Mutating an antibody Fv against an Enterococcus CAP domain-containing protein

The target is a CAP domain-containing protein from Enterococcus, possibly a single domain of it. The binding site spans a strand and its neighbouring helices and loops.

Target sequence: NPVSWDTSLAAAATQRAQQILASNYTIPNNHWSTAGEVLAFYYSAGTDVINAWYTERNMISATGTGHRDWELDPSTTKVGFGYAGQVIVGRSN

Starting Fv: VH: EVQLVQSGAELKKPGESLKISCKASGYRFLMSFMVWVRQMPGEGLEWMGSINNLGSESRYSLSFEGRVTFSVDKSTTTAYLQWSSLKVSDSAIYYCARLDSFISSGFFFDPWGQGTLVTVSS VL: DIVMTQSPSSLSASVGDRVTITCRASQSIGINLNWYQQKPGKAPKVLIYAASNLESGIPSRFSGSGSGSHFTLTISSLQPEDFATYYCQEFRIIPPWTFGQGTKVEIK

This is the structural model for those sequences.
Amino acid sequence: NPVSWDTSLAAAATQRAQQILASNYTIPNNHWSTAGEVLAFYYSAGTDVINAWYTERNMISATGTGHRDWELDPSTTKVGFGYAGQVIVGRSN
Amino acid sequence: EVQLVQSGAELKKPGESLKISCKASGYRFLMSFMVWVRQMPGEGLEWMGSINNLGSESRYSLSFEGRVTFSVDKSTTTAYLQWSSLKVSDSAIYYCARLDSFISSGFFFDPWGQGTLVTVSS
Amino acid sequence: DIVMTQSPSSLSASVGDRVTITCRASQSIGINLNWYQQKPGKAPKVLIYAASNLESGIPSRFSGSGSGSHFTLTISSLQPEDFATYYCQEFRIIPPWTFGQGTKVEIK
Repeated sequence: NPVSWDTSLAAAATQRAQQILASNYTIPNNHWSTAGEVLAFYYSAGTDVINAWYTERNMISATGTGHRDWELDPSTTKVGFGYAGQVIVGRSN
Repeated sequence: EVQLVQSGAELKKPGESLKISCKASGYRFLMSFMVWVRQMPGEGLEWMGSINNLGSESRYSLSFEGRVTFSVDKSTTTAYLQWSSLKVSDSAIYYCARLDSFISSGFFFDPWGQGTLVTVSS
Repeated sequence: DIVMTQSPSSLSASVGDRVTITCRASQSIGINLNWYQQKPGKAPKVLIYAASNLESGIPSRFSGSGSGSHFTLTISSLQPEDFATYYCQEFRIIPPWTFGQGTKVEIK
């Protein structure tokens, strides 16, 4: 099932990443109830990480592990990522 | 069946080098961090640092920066902790633990290795 | 960096007692706090994540509460297998991930 980039999801993800950065990297209480959201961090700049994740997700949708429930949802057709500092946020429909 | 199996106990003298291992299985090694935790005899848990298995980028706590090195071998899904010159004060149990790179439910160290006892004495 | 301070450092209790352990962070961490249990000779295991979420397989007598800089772990009716050392850990999204110094719960 193909997944396309969605600019509204990416904007929401960026806003969330900025929120986390502004709160000194605390995970917001409502993360745990926000459907279609995943968080991550990396030591280097987020653009390289987003590209690596996107490549890995396309491979993972056939064979992935760990956070597969979010990645394997067959109703998912859109995704967007945003980053701020060392935080990466993913949002899906 | 996610497992972390650490190398066996070590008895060393001050000034010697040492490399201990943590073999991972049962999960996507590259989409996770390996963390290292020290526990000195009779004391609490101390985060030493972590390594991003995908990029092999490390962060060390201030207490350990310059004193230890983390590395990974992606082909064997094995993480390593090494010292170039051991001190008596390095005597402790050393744990490895997994941290998933993505947070969607739960965020904590799990699983942990069984620990490697390192004893450094003259 | 964030300093995590537990109290008490140790306590003695009898089976059936209600036990409360507190953890204080030097800065606000929201609900970004985990609790671990460690028995002698064993690796730690997670009990509670995000201040109050009980991990799968952990008995319901364990509960966590708090937010900001003050957190509590409660064991409502202490059992023989609960005699262990308990650690809180601040767990914001990036390291360092600092542990409290531990609270040893002993049988009396």

All structures and binding effects here are computed, and only experiments could confirm them. Antibody residues carry HC (heavy chain) or LC (light chain), unprefixed residues belong to the target, and numbering is sequential along each chain.

Initially, HC CDR3 lies against the Val38–Ala40 stretch of the strand, HC CDR2 meets Tyr43, and the LC loops cover Asn24–Trp32 and Phe41. Each variant is made from the incumbent, the best design so far.

1. Does the HC Ser101→Leu/HC Ser105→Trp/LC Ile29→Ala variant show enhanced affinity over the starting design? Result: No, predicted affinity is comparable. All three original residues only graze the target. HC Leu101 reaches Val49, but HC Trp105 remains peripheral and LC Trp97 leaves Phe41, so gains and losses may cancel. The starting design stays.

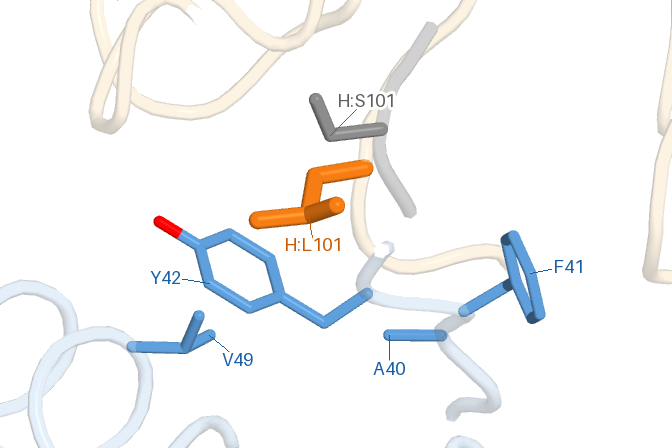
HC Ser101→Leu near Phe41 and Val49, with the old side chain gray, the new one orange and target residues blue. Throughout, dashed lines are the polar contacts of just the one model drawn; the description keeps to bonds found in a majority of the models.

2. If the incumbent acquires LC Gly30→Ser/LC Tyr49→Ile, which direction would binding move? Result: Probably nowhere; the prediction stays flat. LC Ser30 adds a hydrogen bond to Asn29, while LC Ile49 loses the tyrosine's packing against Trp32. A polar contact seems to be traded for an aromatic one, and neither mutation is kept.

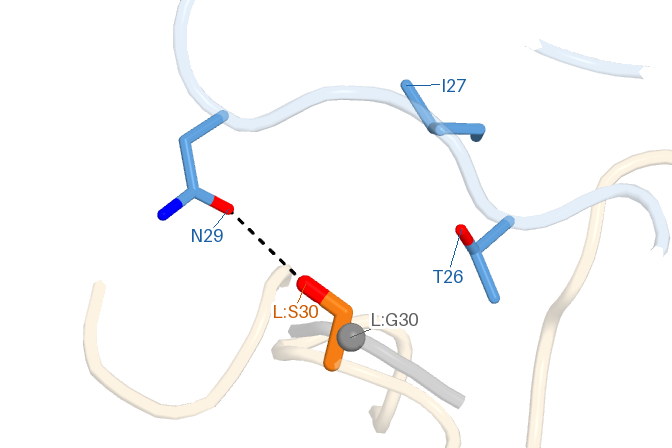
LC Gly30→Ser beside Thr26, Ile27 and Asn29.

3. Is the HC Asn52→Arg/HC Ser58→Gln/LC Asn53→Arg variant worse at binding than the incumbent? Result: No, it is predicted to be better, and becomes the incumbent. HC Arg52 exchanges contact with Tyr43 for a salt bridge to Asp48 and packing on Val49. LC Arg53 hydrogen-bonds to Asn29 and lies against Trp32, where asparagine makes no lasting contact. HC Gln58 loses a faint touch on Tyr43. Arginine's reach and charge plausibly help, though no mutation is tested alone.

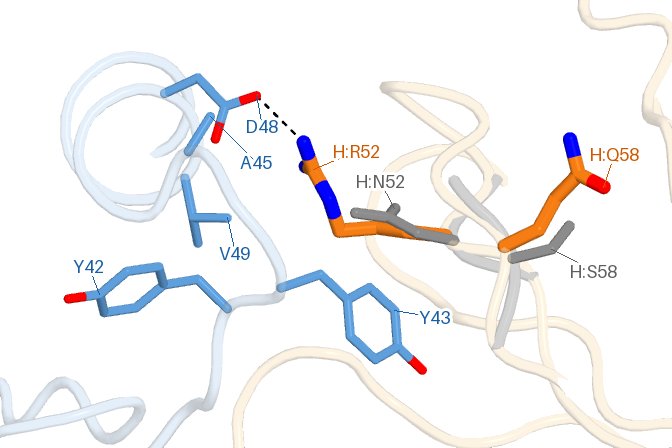
HC Asn52→Arg/HC Ser58→Gln near Tyr43, Asp48 and Val49.

4. Compare the HC Arg28→Ser/LC Arg53→Asn/LC Pro95→Gly variant with the incumbent: which binds more tightly? Result: The incumbent does, by prediction. Each smaller residue gives something up: HC position 28 its salt bridge with Glu71, LC position 53 its hold on Asn29 and Trp32, and LC position 95 its contact with Phe41. LC Arg92 also stops bonding to Asn24. Any of these losses could matter.

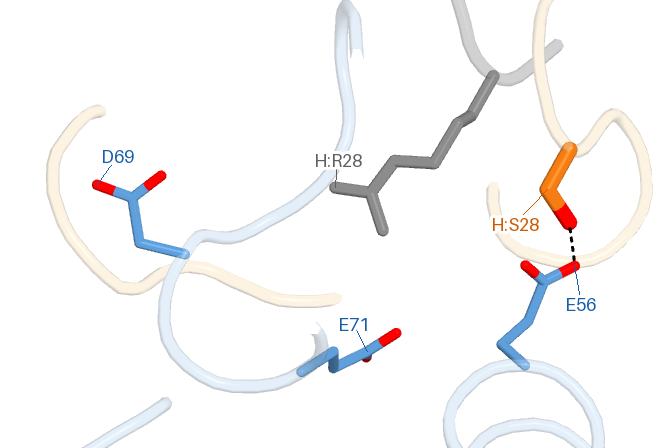
HC Arg28→Ser near Glu56, Asp69 and Glu71.

5. Suppose LC Ile31→Ala/LC Pro95→Val were present. Would the Fv become a poorer binder? Result: No, it is modelled as about as good as before. The mutated positions lose their packing on Asn29 and Phe41, respectively. HC Ile103 and HC Phe107 now meet Phe41, which may compensate. The incumbent stays.

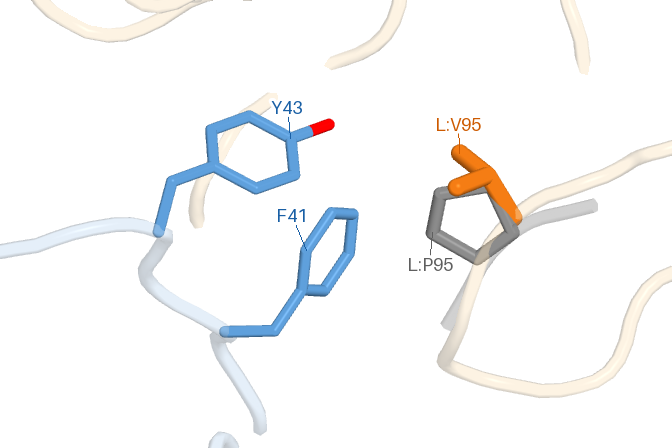
LC Pro95→Val beside Phe41 and Tyr43.

6. Would the HC Leu30→Ser/HC Phe102→Trp/LC Asn32→Pro variant bind better or worse than the incumbent? Result: Far worse in the prediction, with no reliable placement on the target. In the incumbent, HC Leu30 makes no lasting contact, HC Phe102 nestles among Val38, Ala40, Val49 and Trp53, and LC Asn32 hydrogen-bonds to the Ile27 backbone. Tryptophan may overfill that hydrophobic pocket, and proline cannot donate the bond.

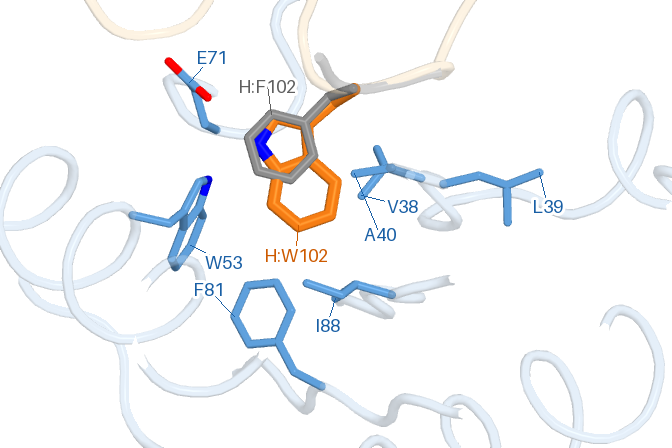
HC Phe102→Trp among Val38, Ala40 and Trp53.

7. Does the HC Leu54→Arg/LC Asn32→Phe variant show enhanced affinity over the incumbent? Result: No, predicted affinity is greatly diminished, and no convincing complex emerges. HC Leu54 only brushes Ala52, whereas LC Asn32 fits against Thr26 and Ile27. A bulky ring unable to hydrogen-bond there is the likelier cause, although the arginine may contribute.

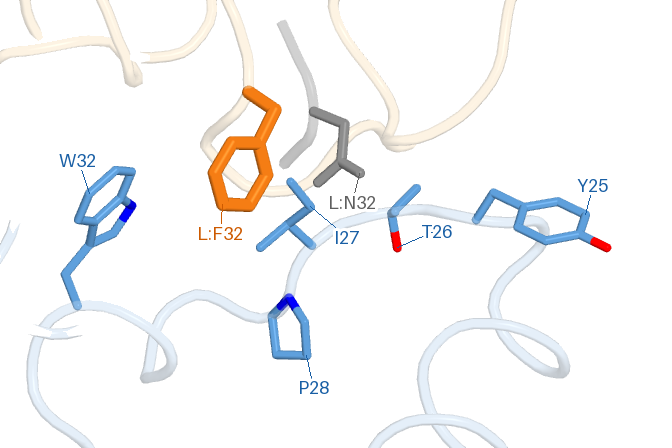
LC Asn32→Phe near Thr26, Ile27 and Trp32.

8. If the incumbent acquires HC Ile103→Lys/HC Ser105→Trp, which direction would binding move? Result: Probably nowhere; computed binding is level, and the incumbent stays. HC Lys103 packs on Phe41 instead of Leu39 and loses a bond to His31, but retains the backbone pairing with Leu39. HC Trp105 loses the backbone bond to Trp32, while HC Ser101 gains one to Phe41. Main-chain pairing may explain the tolerance, since it needs no particular side chain.

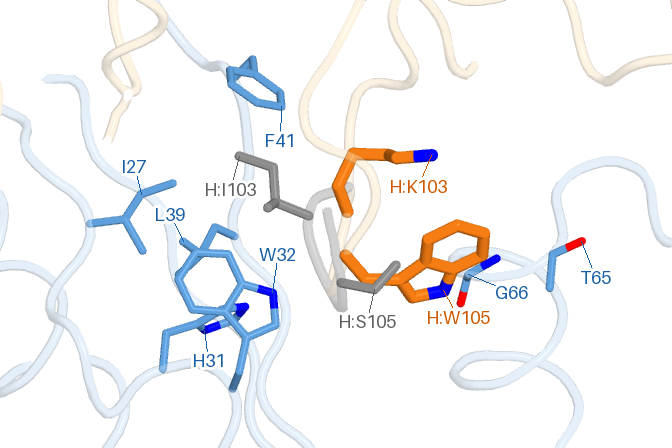
HC Ile103→Lys/HC Ser105→Trp near His31, Trp32, Leu39 and Phe41.

9. Is the LC Tyr49→Ile/LC Pro95→Ile variant worse at binding than the incumbent? Result: Yes, it is predicted to be worse. The original residues rest on Trp32 and Phe41, respectively, and neither isoleucine holds a contact. Similar losses are tolerated in variants 2 and 5, so the cost may come from combining them with nothing gained in return.

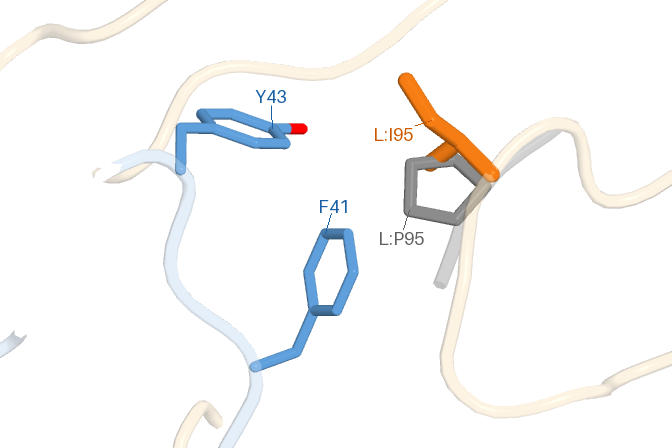
LC Pro95→Ile beside Phe41 and Tyr43.

10. Compare the HC Glu57→Ile/HC Ser104→Thr variant with the incumbent: which binds more tightly? Result: Neither; they look equivalent in the model. HC Ile57 removes a negative charge near Asp48 but sacrifices contact with Tyr43. HC Thr104 packs against Val38 and Glu71, where serine only skims the surface. These changes apparently balance, and neither is kept.

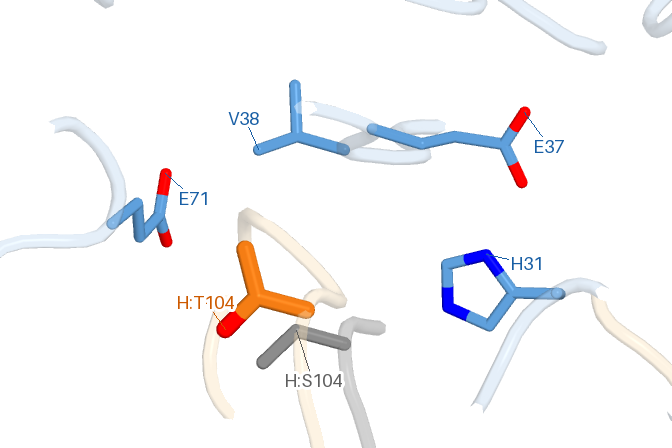
HC Ser104→Thr near His31, Val38 and Glu71.

11. Suppose HC Glu57→Leu/HC Phe107→Leu were present. Would the Fv become a poorer binder? Result: No, expected binding is about as good as before. HC Leu57 contacts Tyr42 instead of Tyr43, and HC Leu107 preserves the hydrophobic contact with Ile27. Removing the charge near Asp48 again brings no net benefit, suggesting that the repulsion is mild. The incumbent stays.

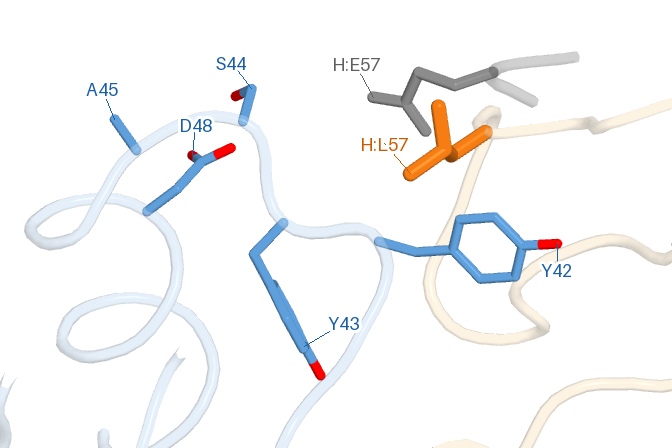
HC Glu57→Leu near Tyr42, Tyr43 and Asp48.

12. Would the HC Arg59→Asn/HC Ile103→His variant bind better or worse than the incumbent? Result: Neither; the prediction is about the same. HC Asn59 still rests on Tyr43 and adds a hydrogen bond to it. HC His103 loses the His31 bond and Leu39 packing but keeps the Leu39 backbone pairing, as lysine does. Neither mutation is kept.

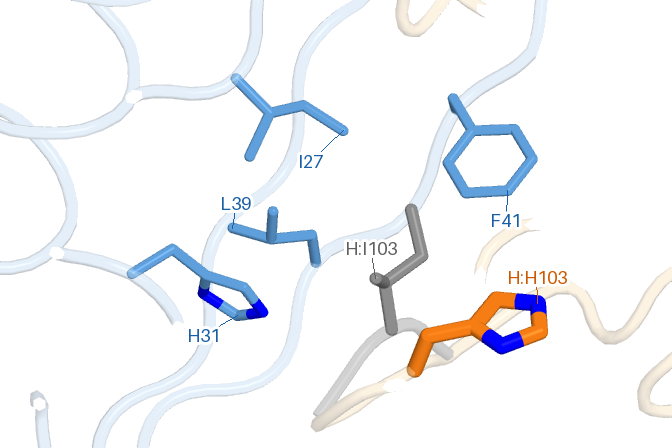
HC Ile103→His near His31, Leu39 and Phe41.

13. Does the LC Asn32→Ser/LC Ile94→Val variant show enhanced affinity over the incumbent? Result: Yes, predicted affinity is enhanced, and both mutations carry forward. LC Ser32 releases Thr26 but keeps the packing and backbone bond to Ile27, while LC Val94 still touches Tyr25 and Phe41. LC Ile93 shifts its packing from Tyr25 and Leu39 to Ile20. A smaller hydrogen-bond donor may let the loops settle better, though the contacts offer no clear explanation.

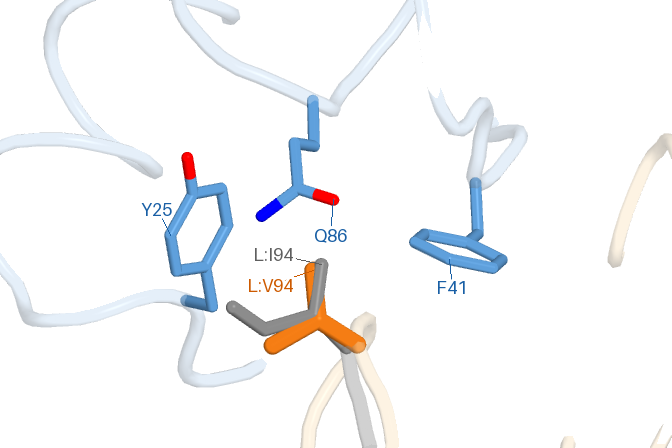
LC Ile94→Val beside Tyr25, Phe41 and Gln86.

14. If the incumbent acquires HC Gly26→His/HC Glu57→Met/LC Ile93→Asp, which direction would binding move? Result: Steeply downward, the prediction suggests, with no dependable binding arrangement. HC Gly26 has no lasting contact, and HC Glu57, beside Tyr43, accepts other hydrophobic replacements. Suspicion therefore falls on losing LC Ile93, which pairs with the Tyr25 backbone and sits among Ile20, Ile27 and Phe41. Burying a charge there should be costly.

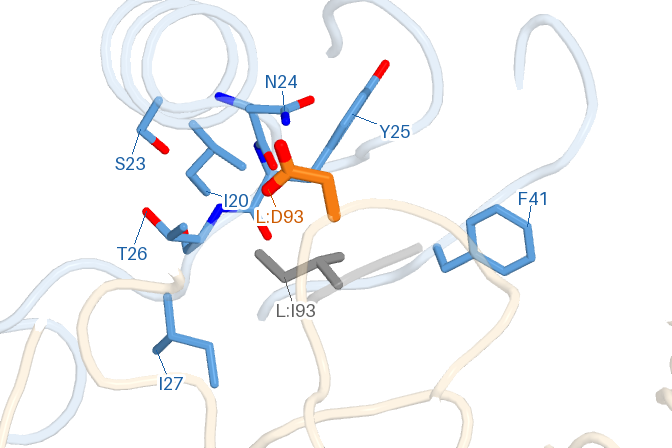
LC Ile93→Asp, laid onto the incumbent's pose, near Ile20, Tyr25, Ile27 and Phe41.

15. Is the HC Asp100→Glu/LC Ser32→Lys/LC Tyr49→Trp variant worse at binding than the incumbent? Result: Yes, it is predicted to be far worse, and its position on the target is uncertain. Lysine may not fit where LC Ser32 meets Ile27, and a larger ring at LC position 49 may crowd Trp32. HC Glu100 lengthens an acidic side chain already close to Asp69. The three effects cannot be separated.

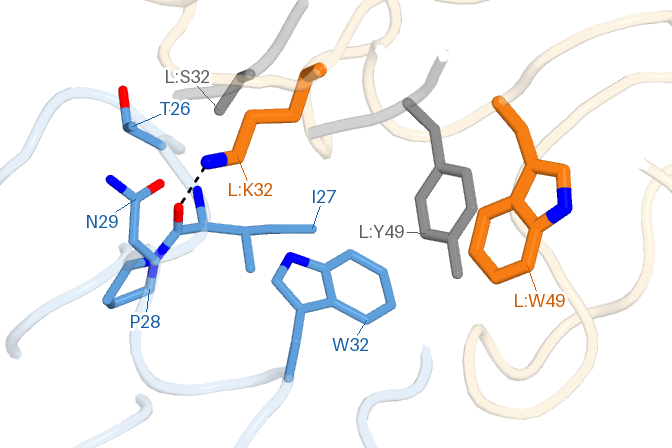
LC Ser32→Lys/LC Tyr49→Trp near Ile27, Asn29 and Trp32.

16. Compare the HC Ser101→Ala/LC Val94→Ile variant with the incumbent: which binds more tightly? Result: The variant does, by prediction, and becomes the incumbent. Local contacts hardly change: HC Ala101 still skims Leu39–Phe41, and the restored LC Ile94 meets Tyr25 and Phe41. Elsewhere, HC Asp110 gains a salt bridge with Arg68 and HC Ser104 a backbone bond to His31. Alanine may suit the nonpolar strand and subtly reseat the loop.

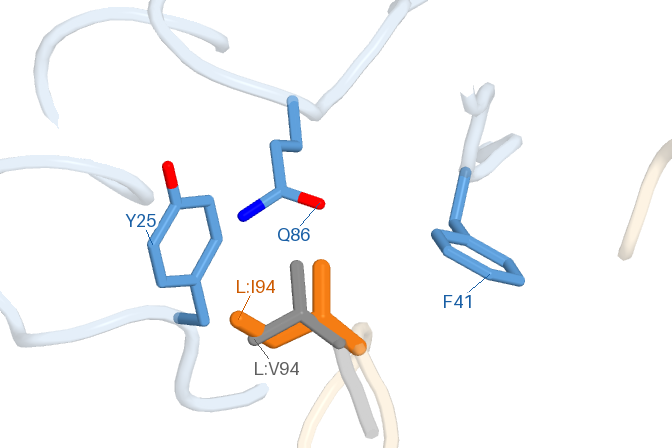
LC Val94→Ile beside Tyr25, Phe41 and Gln86.

17. Suppose HC Ser32→Asn/LC Leu33→Val were present. Would the Fv become a poorer binder? Result: Yes, a poorer one in the model, so the incumbent stays. Neither position holds a target contact before or after. However, the salt bridges from HC Arg28 to Glu56 and HC Arg98 to Asp69 disappear, despite some gains elsewhere. The mutations may disturb the support beneath the binding loops.

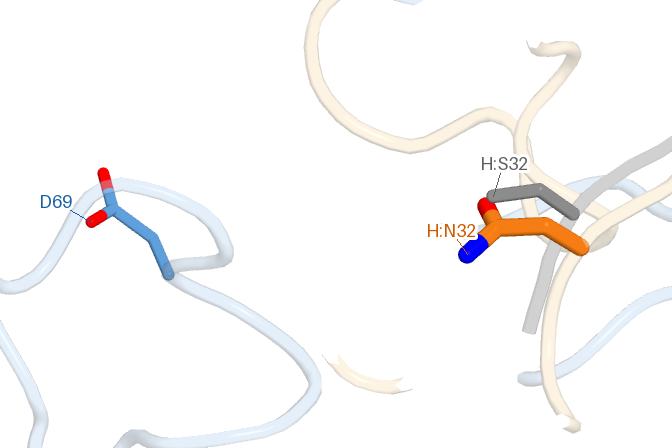
HC Ser32→Asn near Asp69.

The best design is variant 16, predicted to bind far better than the start, with moderate confidence in its modelled interface. Its net mutations are HC Asn52→Arg/HC Ser58→Gln/HC Ser101→Ala/LC Asn32→Ser/LC Asn53→Arg.

Final Fv: VH: EVQLVQSGAELKKPGESLKISCKASGYRFLMSFMVWVRQMPGEGLEWMGSIRNLGSEQRYSLSFEGRVTFSVDKSTTTAYLQWSSLKVSDSAIYYCARLDAFISSGFFFDPWGQGTLVTVSS VL: DIVMTQSPSSLSASVGDRVTITCRASQSIGISLNWYQQKPGKAPKVLIYAASRLESGIPSRFSGSGSGSHFTLTISSLQPEDFATYYCQEFRIIPPWTFGQGTKVEIK

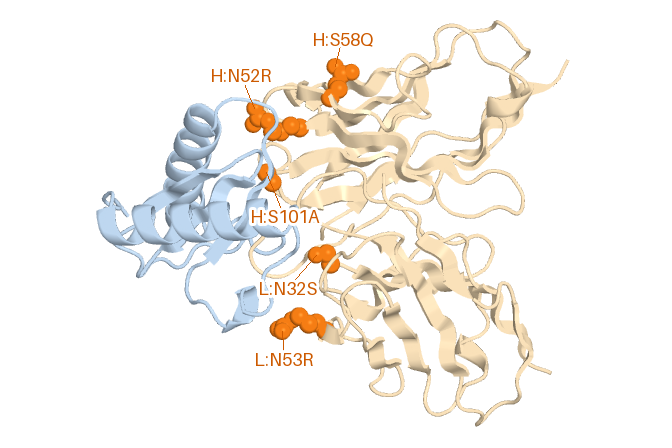
The final complex, with the target pale blue, the binder pale orange and side chains that differ from the start as orange spheres.

The predictions favor a hydrophobic centre: HC Phe102 against Ala40, Val49 and Trp53, LC Ile93 against Ile20 and Ile27, and LC Ile94 and LC Pro95 over Phe41. HC position 103 pairs with Leu39 through its backbone and accepts varied side chains, whereas LC position 32 appears to need a small hydrogen-bond donor facing Ile27. Around this centre, they favor alanine at HC position 101, arginines at HC positions 28 and 52 facing target acids, and LC Tyr49 and LC Arg53 on Trp32.

Because the mutations come in groups, the warnings are inferences. The predictions disfavor bulk or proline at LC position 32, an acid at LC position 93, and possibly a larger ring at HC position 102. They also argue against giving up packing on Trp32 and Phe41 together, or disturbing the supporting pair HC Ser32 and LC Leu33.